The target is a pyridoxamine 5'-phosphate oxidase family protein.

Target sequence: MGKFYDVLTPALREFIARAPLFFTATAPLAADGRVNVSPKGGMDTFAVLDDRTVAYLDLIGSGAETIAHLRENGRITLMFCSFERQPKTLRLHGRGRCVFPGSPEWDALIGRFGDHPIPRSVVVVDVTRITDSCGFTVPEMTLVKERDLQDQWGARKSPQELEDYMRLKNTRSIDGLPARPHRPVTSPAPLS

Starting nanobody, numbered sequentially along the chain: QVQLVETGGGLVQAGGSLRLSCATSGFIFRRMAMGWYRQAPGKERELVASITSRGTAKYADSVKGRFTISRDNAKNTISLEMNSLKPDDTAVYYCNIKGFVVVPLDNWGQGTQVTVSS

Co-folded model of the target and the binder:
């Protein structure tokens, strides 16, 4: 019961805009590597750049599995669900890459999002396959409010504390793959 | 159709206070970051305050500590509380969506004039 689309049509863009959150899925190449799924809230962190390109603002937080997987192989799926009266599930399959602070591309993209206090990267996705499904078993739900707990956590941290957090927690995935959650100001690279 | 209606401007003496309000329609307000902008004669429009969909505010250095942005998702409005006003705050004030989610940014309202006399 799925349909294929060639581009992000106006109707699909409206569907995305109504979604209260979306999910990202990435995986490593290794056969015993762990698949990652991440929920992403706040539509002021998501942008449609053109008919086949989307981006989202990645905030400082737990784990850097998405970054590590995109660095290794680029495969990503984004999923949006309706929780409203009309059911629908939308999947965007594509190839993603992370853009970090301190590059010209970052400067060109960051104004597309709300002024969030703790940005880590912008994930840019070249969409290669767009499908929907009926979503008949996804329940109807009402959005009560947007949480601000991550922003509150970030507001308690100095820039150096945020950098230290990322260096300690976000340099490798749970499978040990290197990640680069933040562009170093002076230092070289990256992971051991 | 996106509509943005700014109110609450006026003439006030330096050191005074004003509260601006912005009524919005034609988009899913609670999911959007919003901003207050101002434009003085002969100058470019500038962002003075923004608020994320989650309620986190950010301010231009020139107004930090004096202005407070807030949002009311039940009424689809944003507000700007302006305290300790200075003559340099004189401008037409506009609200708009902040960023490039899926909504165009070229939909400006009429604005509301704020004039601060010495």
């Amino acid at each position: 019961m799925g349909k294929f689309y060639d581009v992000l049509t106006p109707a699909l863009r409206e569907f995305i805009a109504r979604a209260p959150l979306f999910f990202t899925a990435t995986a490593p190449l290794a056969a015993d590597g762990r698949v990652n799924v991440s929920p992403k809230g706040g539509m002021d962190t998501f942008a449609v750049l053109d008919d086949r390109t989307v981006a989202y603002l990645d905030l400082i937080g737990s784990g850097a599995e998405t970054i590590a997987h995109l660095r290794e192989n680029g495969r990503i799926t984004l999923m949006f669900c309706s929780f409203e009266r009309q059911p629908k599930t939308l999947r965007l399959h594509g190839r993603g890459r992370c853009v970090f602070p301190g590059s010209p591309e970052w400067d060109a993209l960051i104004g597309r999002f709300g002024d969030h206090p703790i940005p880590r990267s912008v994930v840019v996705v070249d969409v290669t396959r767009i499908t929907d499904s009926c979503g008949f078993t996804v329940p109807e739900m009402t959005l009560v409010k947007e949480r601000d707990l991550q922003d509150q956590w970030g507001a308690r941290k100095s820039p150096q504390e945020l950098e230290d957090y990322m260096r300690l927690k976000n340099t490798r995935s749970i499978d040990g793959l290197p990640a680069r959650p933040h562009r170093p100001v002076t230092s070289p690279a990256p992971l051991s | 159709q996106v509509q943005l209606v700014e109110t609450g401007g006026g003439l006030v003496q330096a050191g005074g206070s004003l509260r601006l309000s912005c009524a919005t329609s034609g988009f899913i307000f609670r999911r959007m970051a919003m901003g207050w902008y101002r434009q003085a004669p002969g100058k470019e429009r500038e962002l003075v305050a923004s608020i994320t969909s989650r309620g986190t505010a950010k301010y231009a250095d020139s107004v930090k500590g004096r202005f407070t942005i807030s949002r009311d998702n039940a009424k689809n409005t944003i507000s700007l509380e302006m305290n300790s006003l200075k003559p340099d705050d004189t401008a037409v004030y506009y609200c708009n969506i902040k960023g490039f989610v899926v909504v165009p940014l070229d939909n400006w309202g009429q604005g509301t004039q704020v004039t601060v006399s010495s």

All structures and binding outcomes here come from computation, not measurement.

The first candidate is p.Ala33Tyr, in the binder's CDR1, and predicted binding goes down. Neither it nor the starting design, our baseline, docks convincingly, so no contact explains the cost of the larger ring.

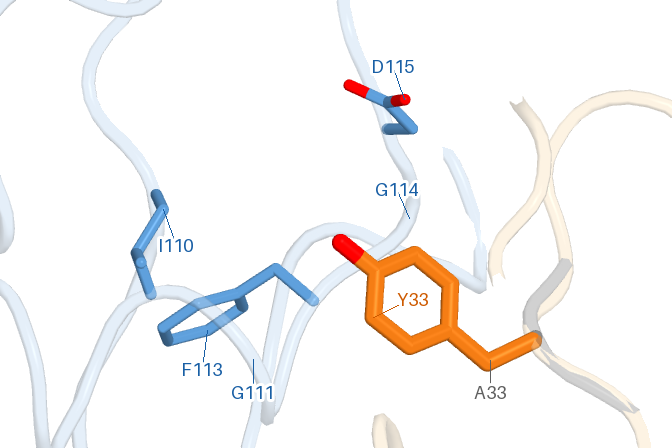
Binder p.Ala33Tyr near target Phe113, Gly114 and Asp115, with the old binder superposed on the new pose, the old side chain gray, the new orange and target residues blue. Here and below, any dashes link polar atoms that lie close in one sampled model; only those that persist from model to model count as bonds in the text.

Next, p.Arg31Phe/p.Ser53Tyr seems to hurt modelled binding. Aromatic rings replace a charged residue in CDR1 and a small polar one in CDR2. Again there is no reliable placement, and I cannot separate the two effects.

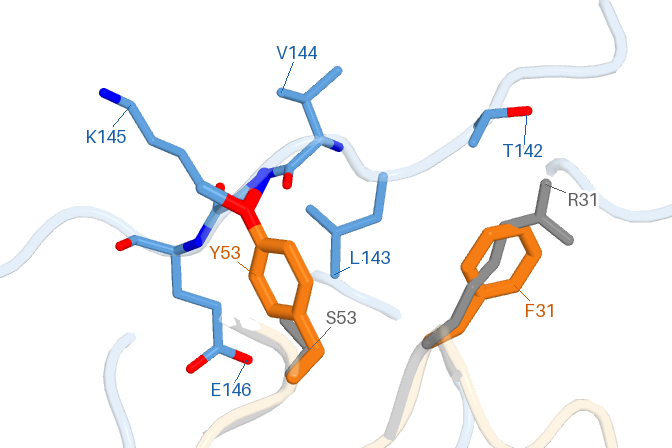
Binder p.Arg31Phe/p.Ser53Tyr near target Thr142 to Glu146, with the old binder superposed on the new pose.

Carrying p.Ile28Leu/p.Ala33Gly, both in CDR1, the predicted complex appears less stable than the baseline. One edit shifts a branch point and the other removes a methyl group, but the docking remains too uncertain to interpret.

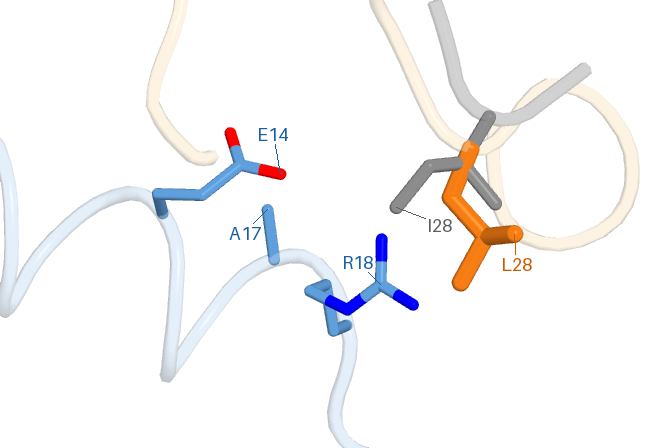
Binder p.Ile28Leu beside target Glu14, Ala17 and Arg18.

With p.Gly99Ser in CDR3, predicted engagement with the target intensifies, and this becomes the baseline. A credible binding mode now emerges, with Ser99 resting against the target's loop residues Asp44 and Phe113. Serine adds a small contact surface and restricts the backbone more than glycine does, either of which could help CDR3 settle.

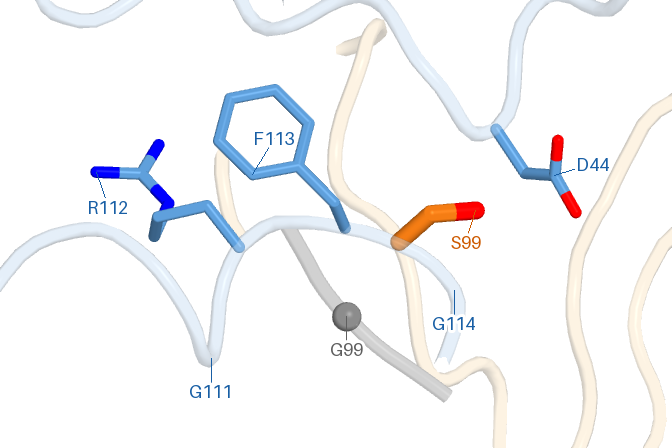
Binder p.Gly99Ser among target Asp44, Arg112 and Phe113.

The consequence of p.Ser53Gln is much weaker predicted binding. In the baseline, this CDR2 serine hydrogen-bonds to the target's Asp44 through both backbone and side chain. With glutamine, the binder no longer has a well-defined position. I suspect the longer side chain overshoots a partner that the short hydroxyl reaches neatly.

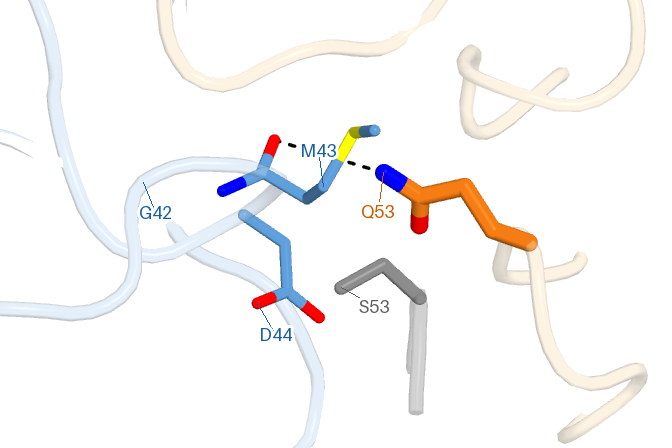
Binder p.Ser53Gln beside target Gly42, Met43 and Asp44.

For p.Arg54Tyr/p.Phe100Ser, predicted binding moves sharply downward. Arg54 in CDR2 hydrogen-bonds to the target backbone at Gly41 and Arg147 and lies against Arg147 and Asp148. Phe100 in CDR3 leans on the target's Arg112, and their main chains share a hydrogen bond. The variant docks unreliably, and losing either the long hydrogen-bond donor or the ring could be responsible.

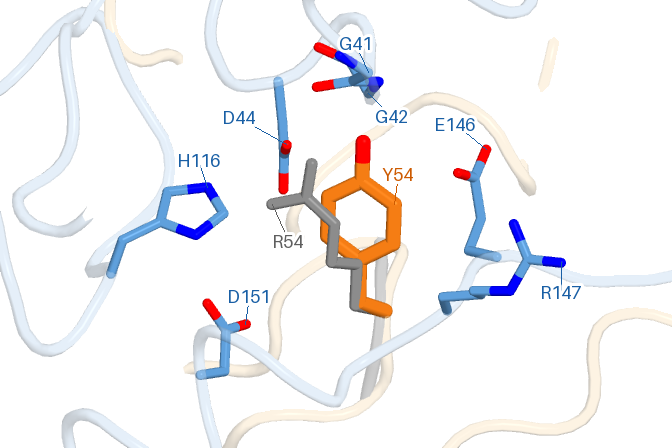
Binder p.Arg54Tyr near target Gly41, Arg147 and Asp151, superposed on the earlier pose.

The pair p.Ile28Leu/p.Val102Pro seems to hurt modelled binding badly. Ile28 sits against the target's helical Arg18, while Val102 in CDR3 only grazes Arg13, Glu14 and Ala17 on the same helix. No dependable arrangement survives. Proline may distort CDR3, though leucine could also contribute.

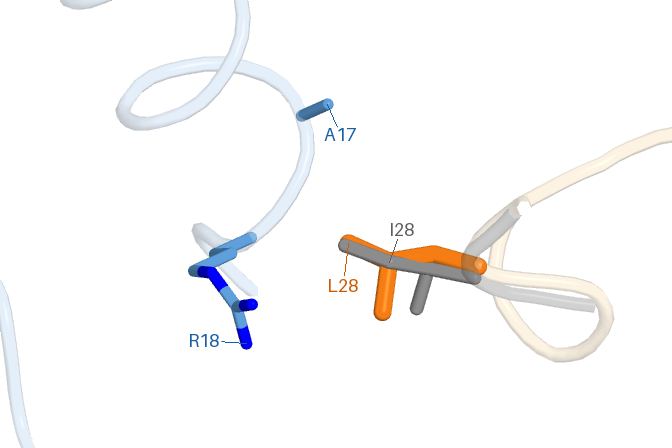
Binder p.Ile28Leu near target Ala17 and Arg18, superposed on the earlier pose.

With p.Phe100Val alone, the predicted complex appears less stable than the baseline, and its geometry becomes uncertain. Valine could in principle keep the main-chain hydrogen bond to the target's Arg112, so I infer that the side chain matters too. A broad ring can cover an arginine in a way that short, branched valine cannot.

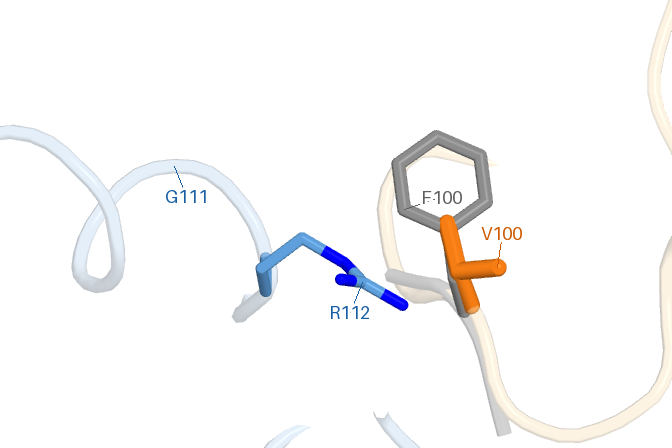
Binder p.Phe100Val beside target Gly111 and Arg112.

The p.Ala33Ile/p.Val102Ile variant's predicted engagement fades markedly. Both edits add hydrophobic bulk, one where Ala33 meets the target's Asp44 and the other where Val102 skims the Arg13 helix. The variant finds no convincing position. Crowding beside Asp44 is plausible, but this pair does not establish it.

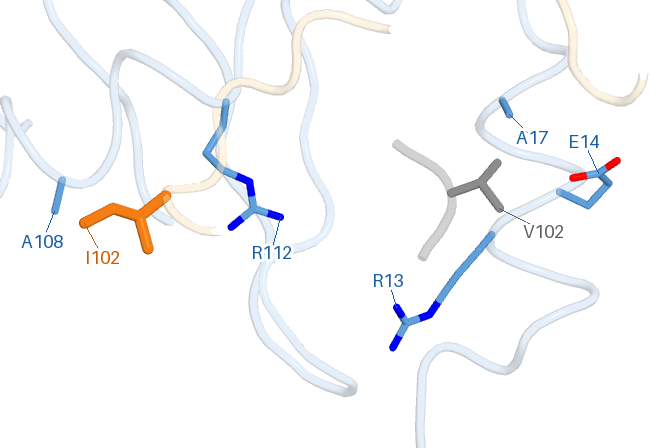
Binder p.Val102Ile near target Arg13, Glu14 and Ala17, superposed on the earlier pose.

Making p.Lys98Phe in CDR3 greatly weakens predicted binding. Lys98 lies along the target's Asp115, forms a salt bridge with it and donates a hydrogen bond to the backbone of Phe113. A phenyl ring offers neither charge nor donor to this loop, which probably explains why the docking falls apart.

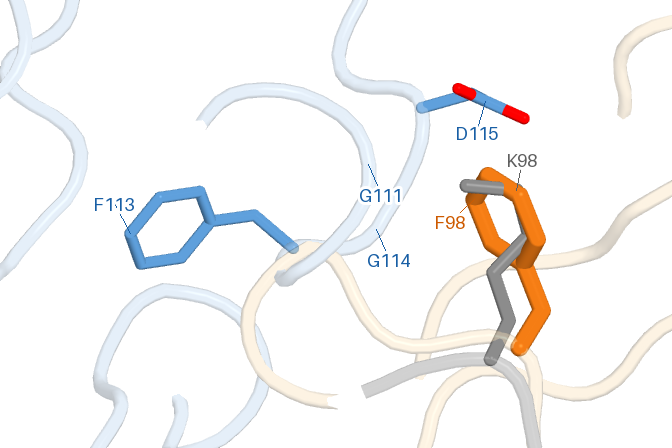
Binder p.Lys98Phe near target Phe113 and Asp115, superposed on the earlier pose.

With p.Arg31His, the direction of predicted binding is steeply downward. Arg31 stretches across the target's Arg18, Ala19, Pro20 and Met43 and hydrogen-bonds to the Arg18 backbone, while its own main chain bonds to that of Asp44. Histidine leaves the placement unresolved, presumably because it is too short to span that surface.

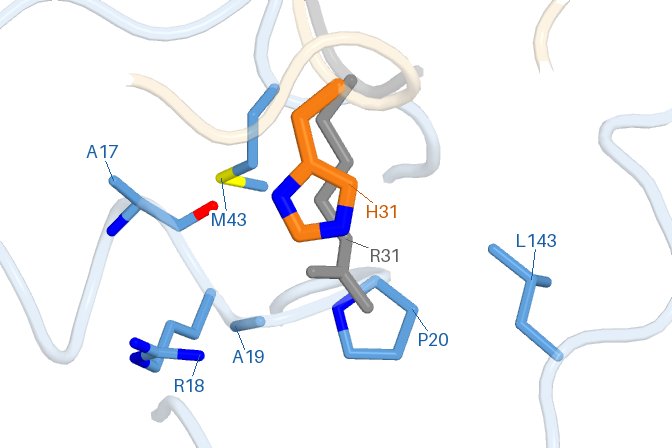
Binder p.Arg31His near target Arg18, Pro20 and Met43, superposed on the earlier pose.

At the same position, p.Arg31Tyr seems to hurt modelled binding severely. Tyrosine is longer than histidine and can donate a hydrogen bond, yet it too gives no trustworthy docking. The site appears to prefer arginine's flexible stem and charged tip, which suits the backbone carbonyls at the end of a helix.

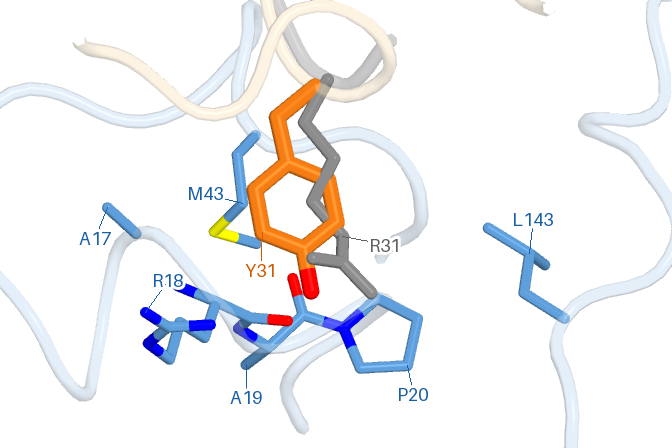
Binder p.Arg31Tyr near target Arg18, Pro20 and Met43, superposed on the earlier pose.

Carrying p.Ser50Asp/p.Val102Arg, the predicted complex appears less stable than the baseline. Ser50 in CDR2 hydrogen-bonds to the target's Asp115, so aspartate would bring like charges together. Arginine at 102 might likewise repel the target's Arg13. Either could contribute, but the variant's position is too doubtful to tell.

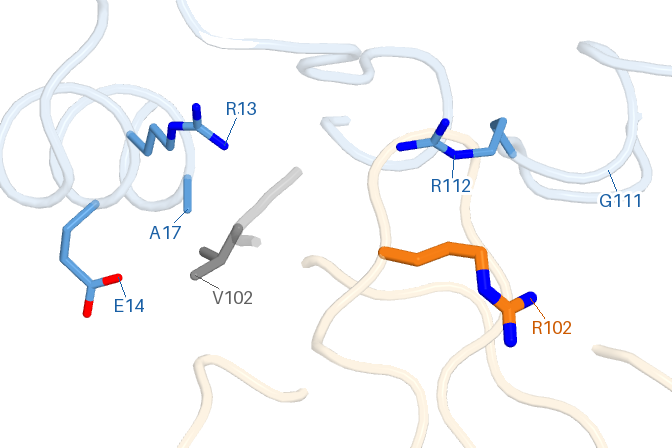
Binder p.Val102Arg near target Arg13, Glu14 and Ala17, superposed on the earlier pose.

The p.Ile28Gln variant's engagement likely fades, according to the prediction, and its orientation is no longer clear. Isoleucine offers the target's Arg18 a compact nonpolar surface, which a flexible polar amide may reproduce poorly. Shape could matter as well, since both candidates with leucine here also fall behind, although each has a second edit.

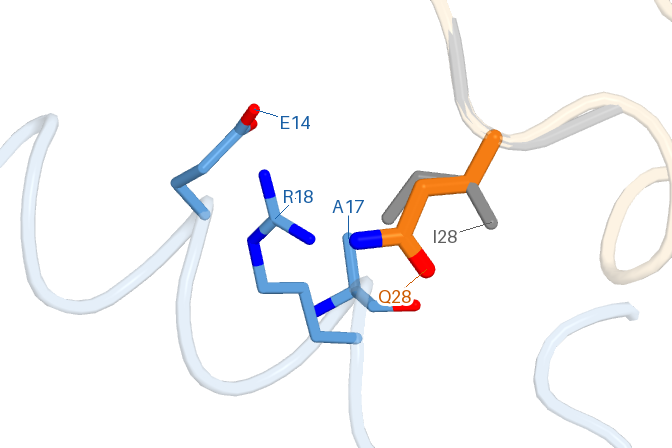
Binder p.Ile28Gln near target Glu14, Ala17 and Arg18, superposed on the earlier pose.

The consequence of p.Arg30Ser/p.Ser99Asp is greatly weakened predicted binding, without a settled docking. Arg30 in CDR1 rests on the target's Leu143, and Ser99 on Asp44 and Phe113. Placing a carboxylate next to Asp44 is the likelier problem, though the edits are not separated here.

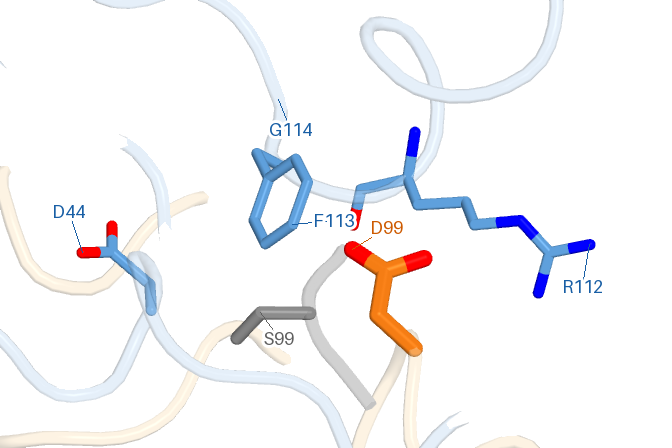
Binder p.Ser99Asp among target Asp44, Arg112 and Phe113.

For p.Met32Ser in CDR1, predicted binding moves sharply upward, and this becomes the baseline. Both methionine and serine only brush the target's Asp44, so the local contact does not explain it. Elsewhere, Ser53 now packs against Asp44, Ser99 hydrogen-bonds to the Asp44 backbone, and Arg54 gains a salt bridge to the target's Asp151 while letting go of Arg147. Arg31 also loses its packing against Arg18. My reading is that the smaller side chain lets the binder's loops reseat around Asp44.

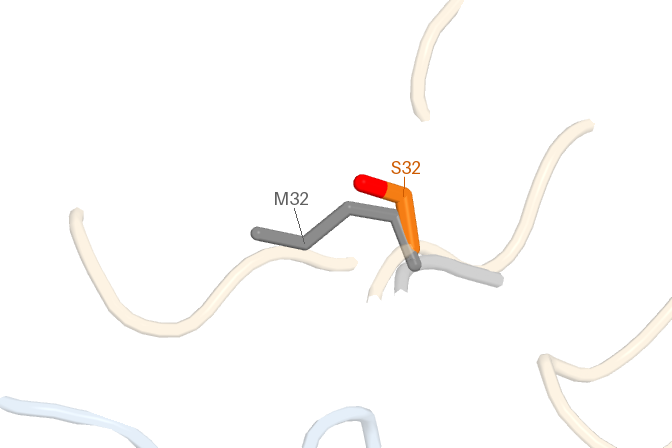
Binder p.Met32Ser, with no target residue close enough to be drawn.

The CDR2 edit p.Thr56Ser seems not to matter for modelled binding, so the baseline keeps threonine. Serine preserves the hydrogen bond to the target's Asp151 but loses the packing against Pro117, while Arg31 regains its packing against Arg18. The hydroxyl looks like the useful part, with the methyl dispensable or its loss offset.

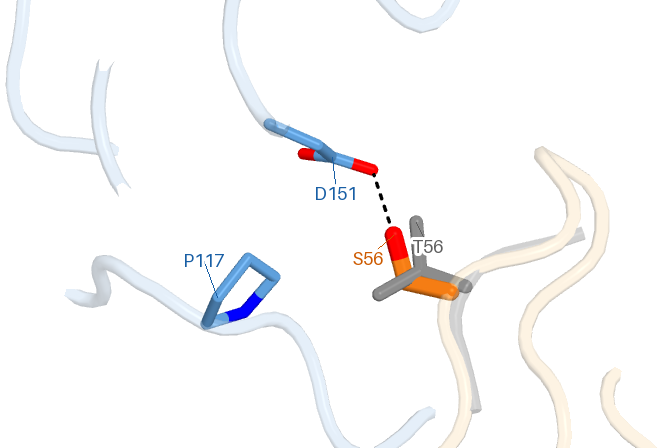
Binder p.Thr56Ser beside target Pro117 and Asp151.

With p.Arg30Ser/p.Phe100Tyr, the predicted complex appears more stable than the baseline, and both edits are kept. Ser30 gives up the contact with the target's Leu143 and makes no lasting replacement. Phe100, which by now packs against the target's Ala17, becomes a tyrosine that only lightly touches Ala17 and Phe46. These contacts do not explain the gain, and neither edit can claim it alone. Ser30 is evidently tolerated here, which adds to my suspicion of Asp99 in the earlier pair.

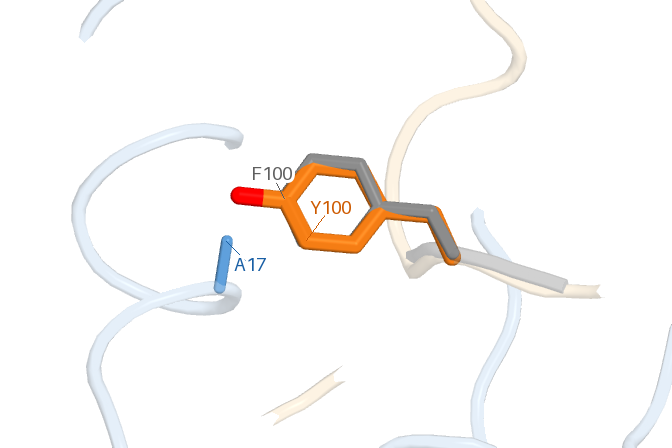
Binder p.Phe100Tyr beside target Ala17.

The best design overall is therefore p.Arg30Ser/p.Met32Ser/p.Gly99Ser/p.Phe100Tyr, with a well-defined modelled interface and far better predicted binding than the start.

Final sequence: QVQLVETGGGLVQAGGSLRLSCATSGFIFSRSAMGWYRQAPGKERELVASITSRGTAKYADSVKGRFTISRDNAKNTISLEMNSLKPDDTAVYYCNIKSYVVVPLDNWGQGTQVTVSS

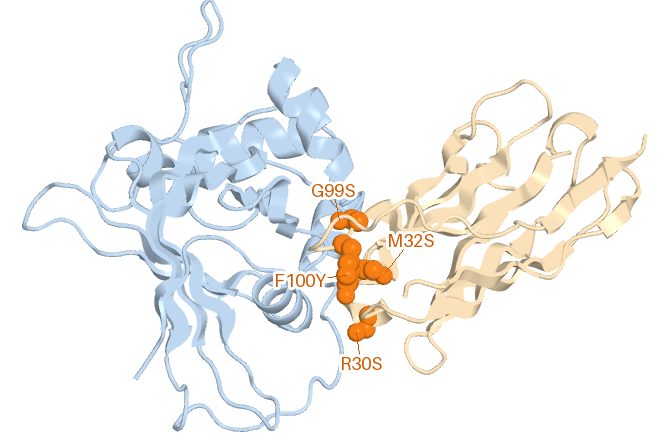
The whole final complex, with the target pale blue, the binder pale orange and the side chains that differ from the start as orange spheres.

Against this target, the predictions favor small binder residues around its Asp44: serine at 53 and 99 for hydrogen bonds, alanine at 33 for close packing, and serine at 32, probably acting indirectly. The target's other aspartates take positive charges and hydroxyls, with Lys98 and Ser50 bonding to Asp115, and Arg54 and Thr56 to Asp151. Serine serves about equally well at 56. The binder's Thr52 and Lys58 add packing along the Asp115 loop.

On the other side, the predictions favor arginine at binder position 31, reaching over the target's Ala19, Pro20 and Met43 and bonding to the backbone of Arg18 and Ala19. Position 100 does best with an aromatic ring, while 30 can do without its arginine. Nonpolar Ile28, Val101 and Val102 cover the target's helix from Arg13 to Arg18, and Val101 also pairs its main chain with the target's strand at Val48, although that binder position is never varied.

The clearest things to avoid are rings in place of the binder's Arg31 or Lys98, a longer side chain at 53, and polar glutamine at 28 or small valine at 100. With less certainty, the predictions also discourage bulk at 33 and acidic residues facing the target's Asp44 or Asp115.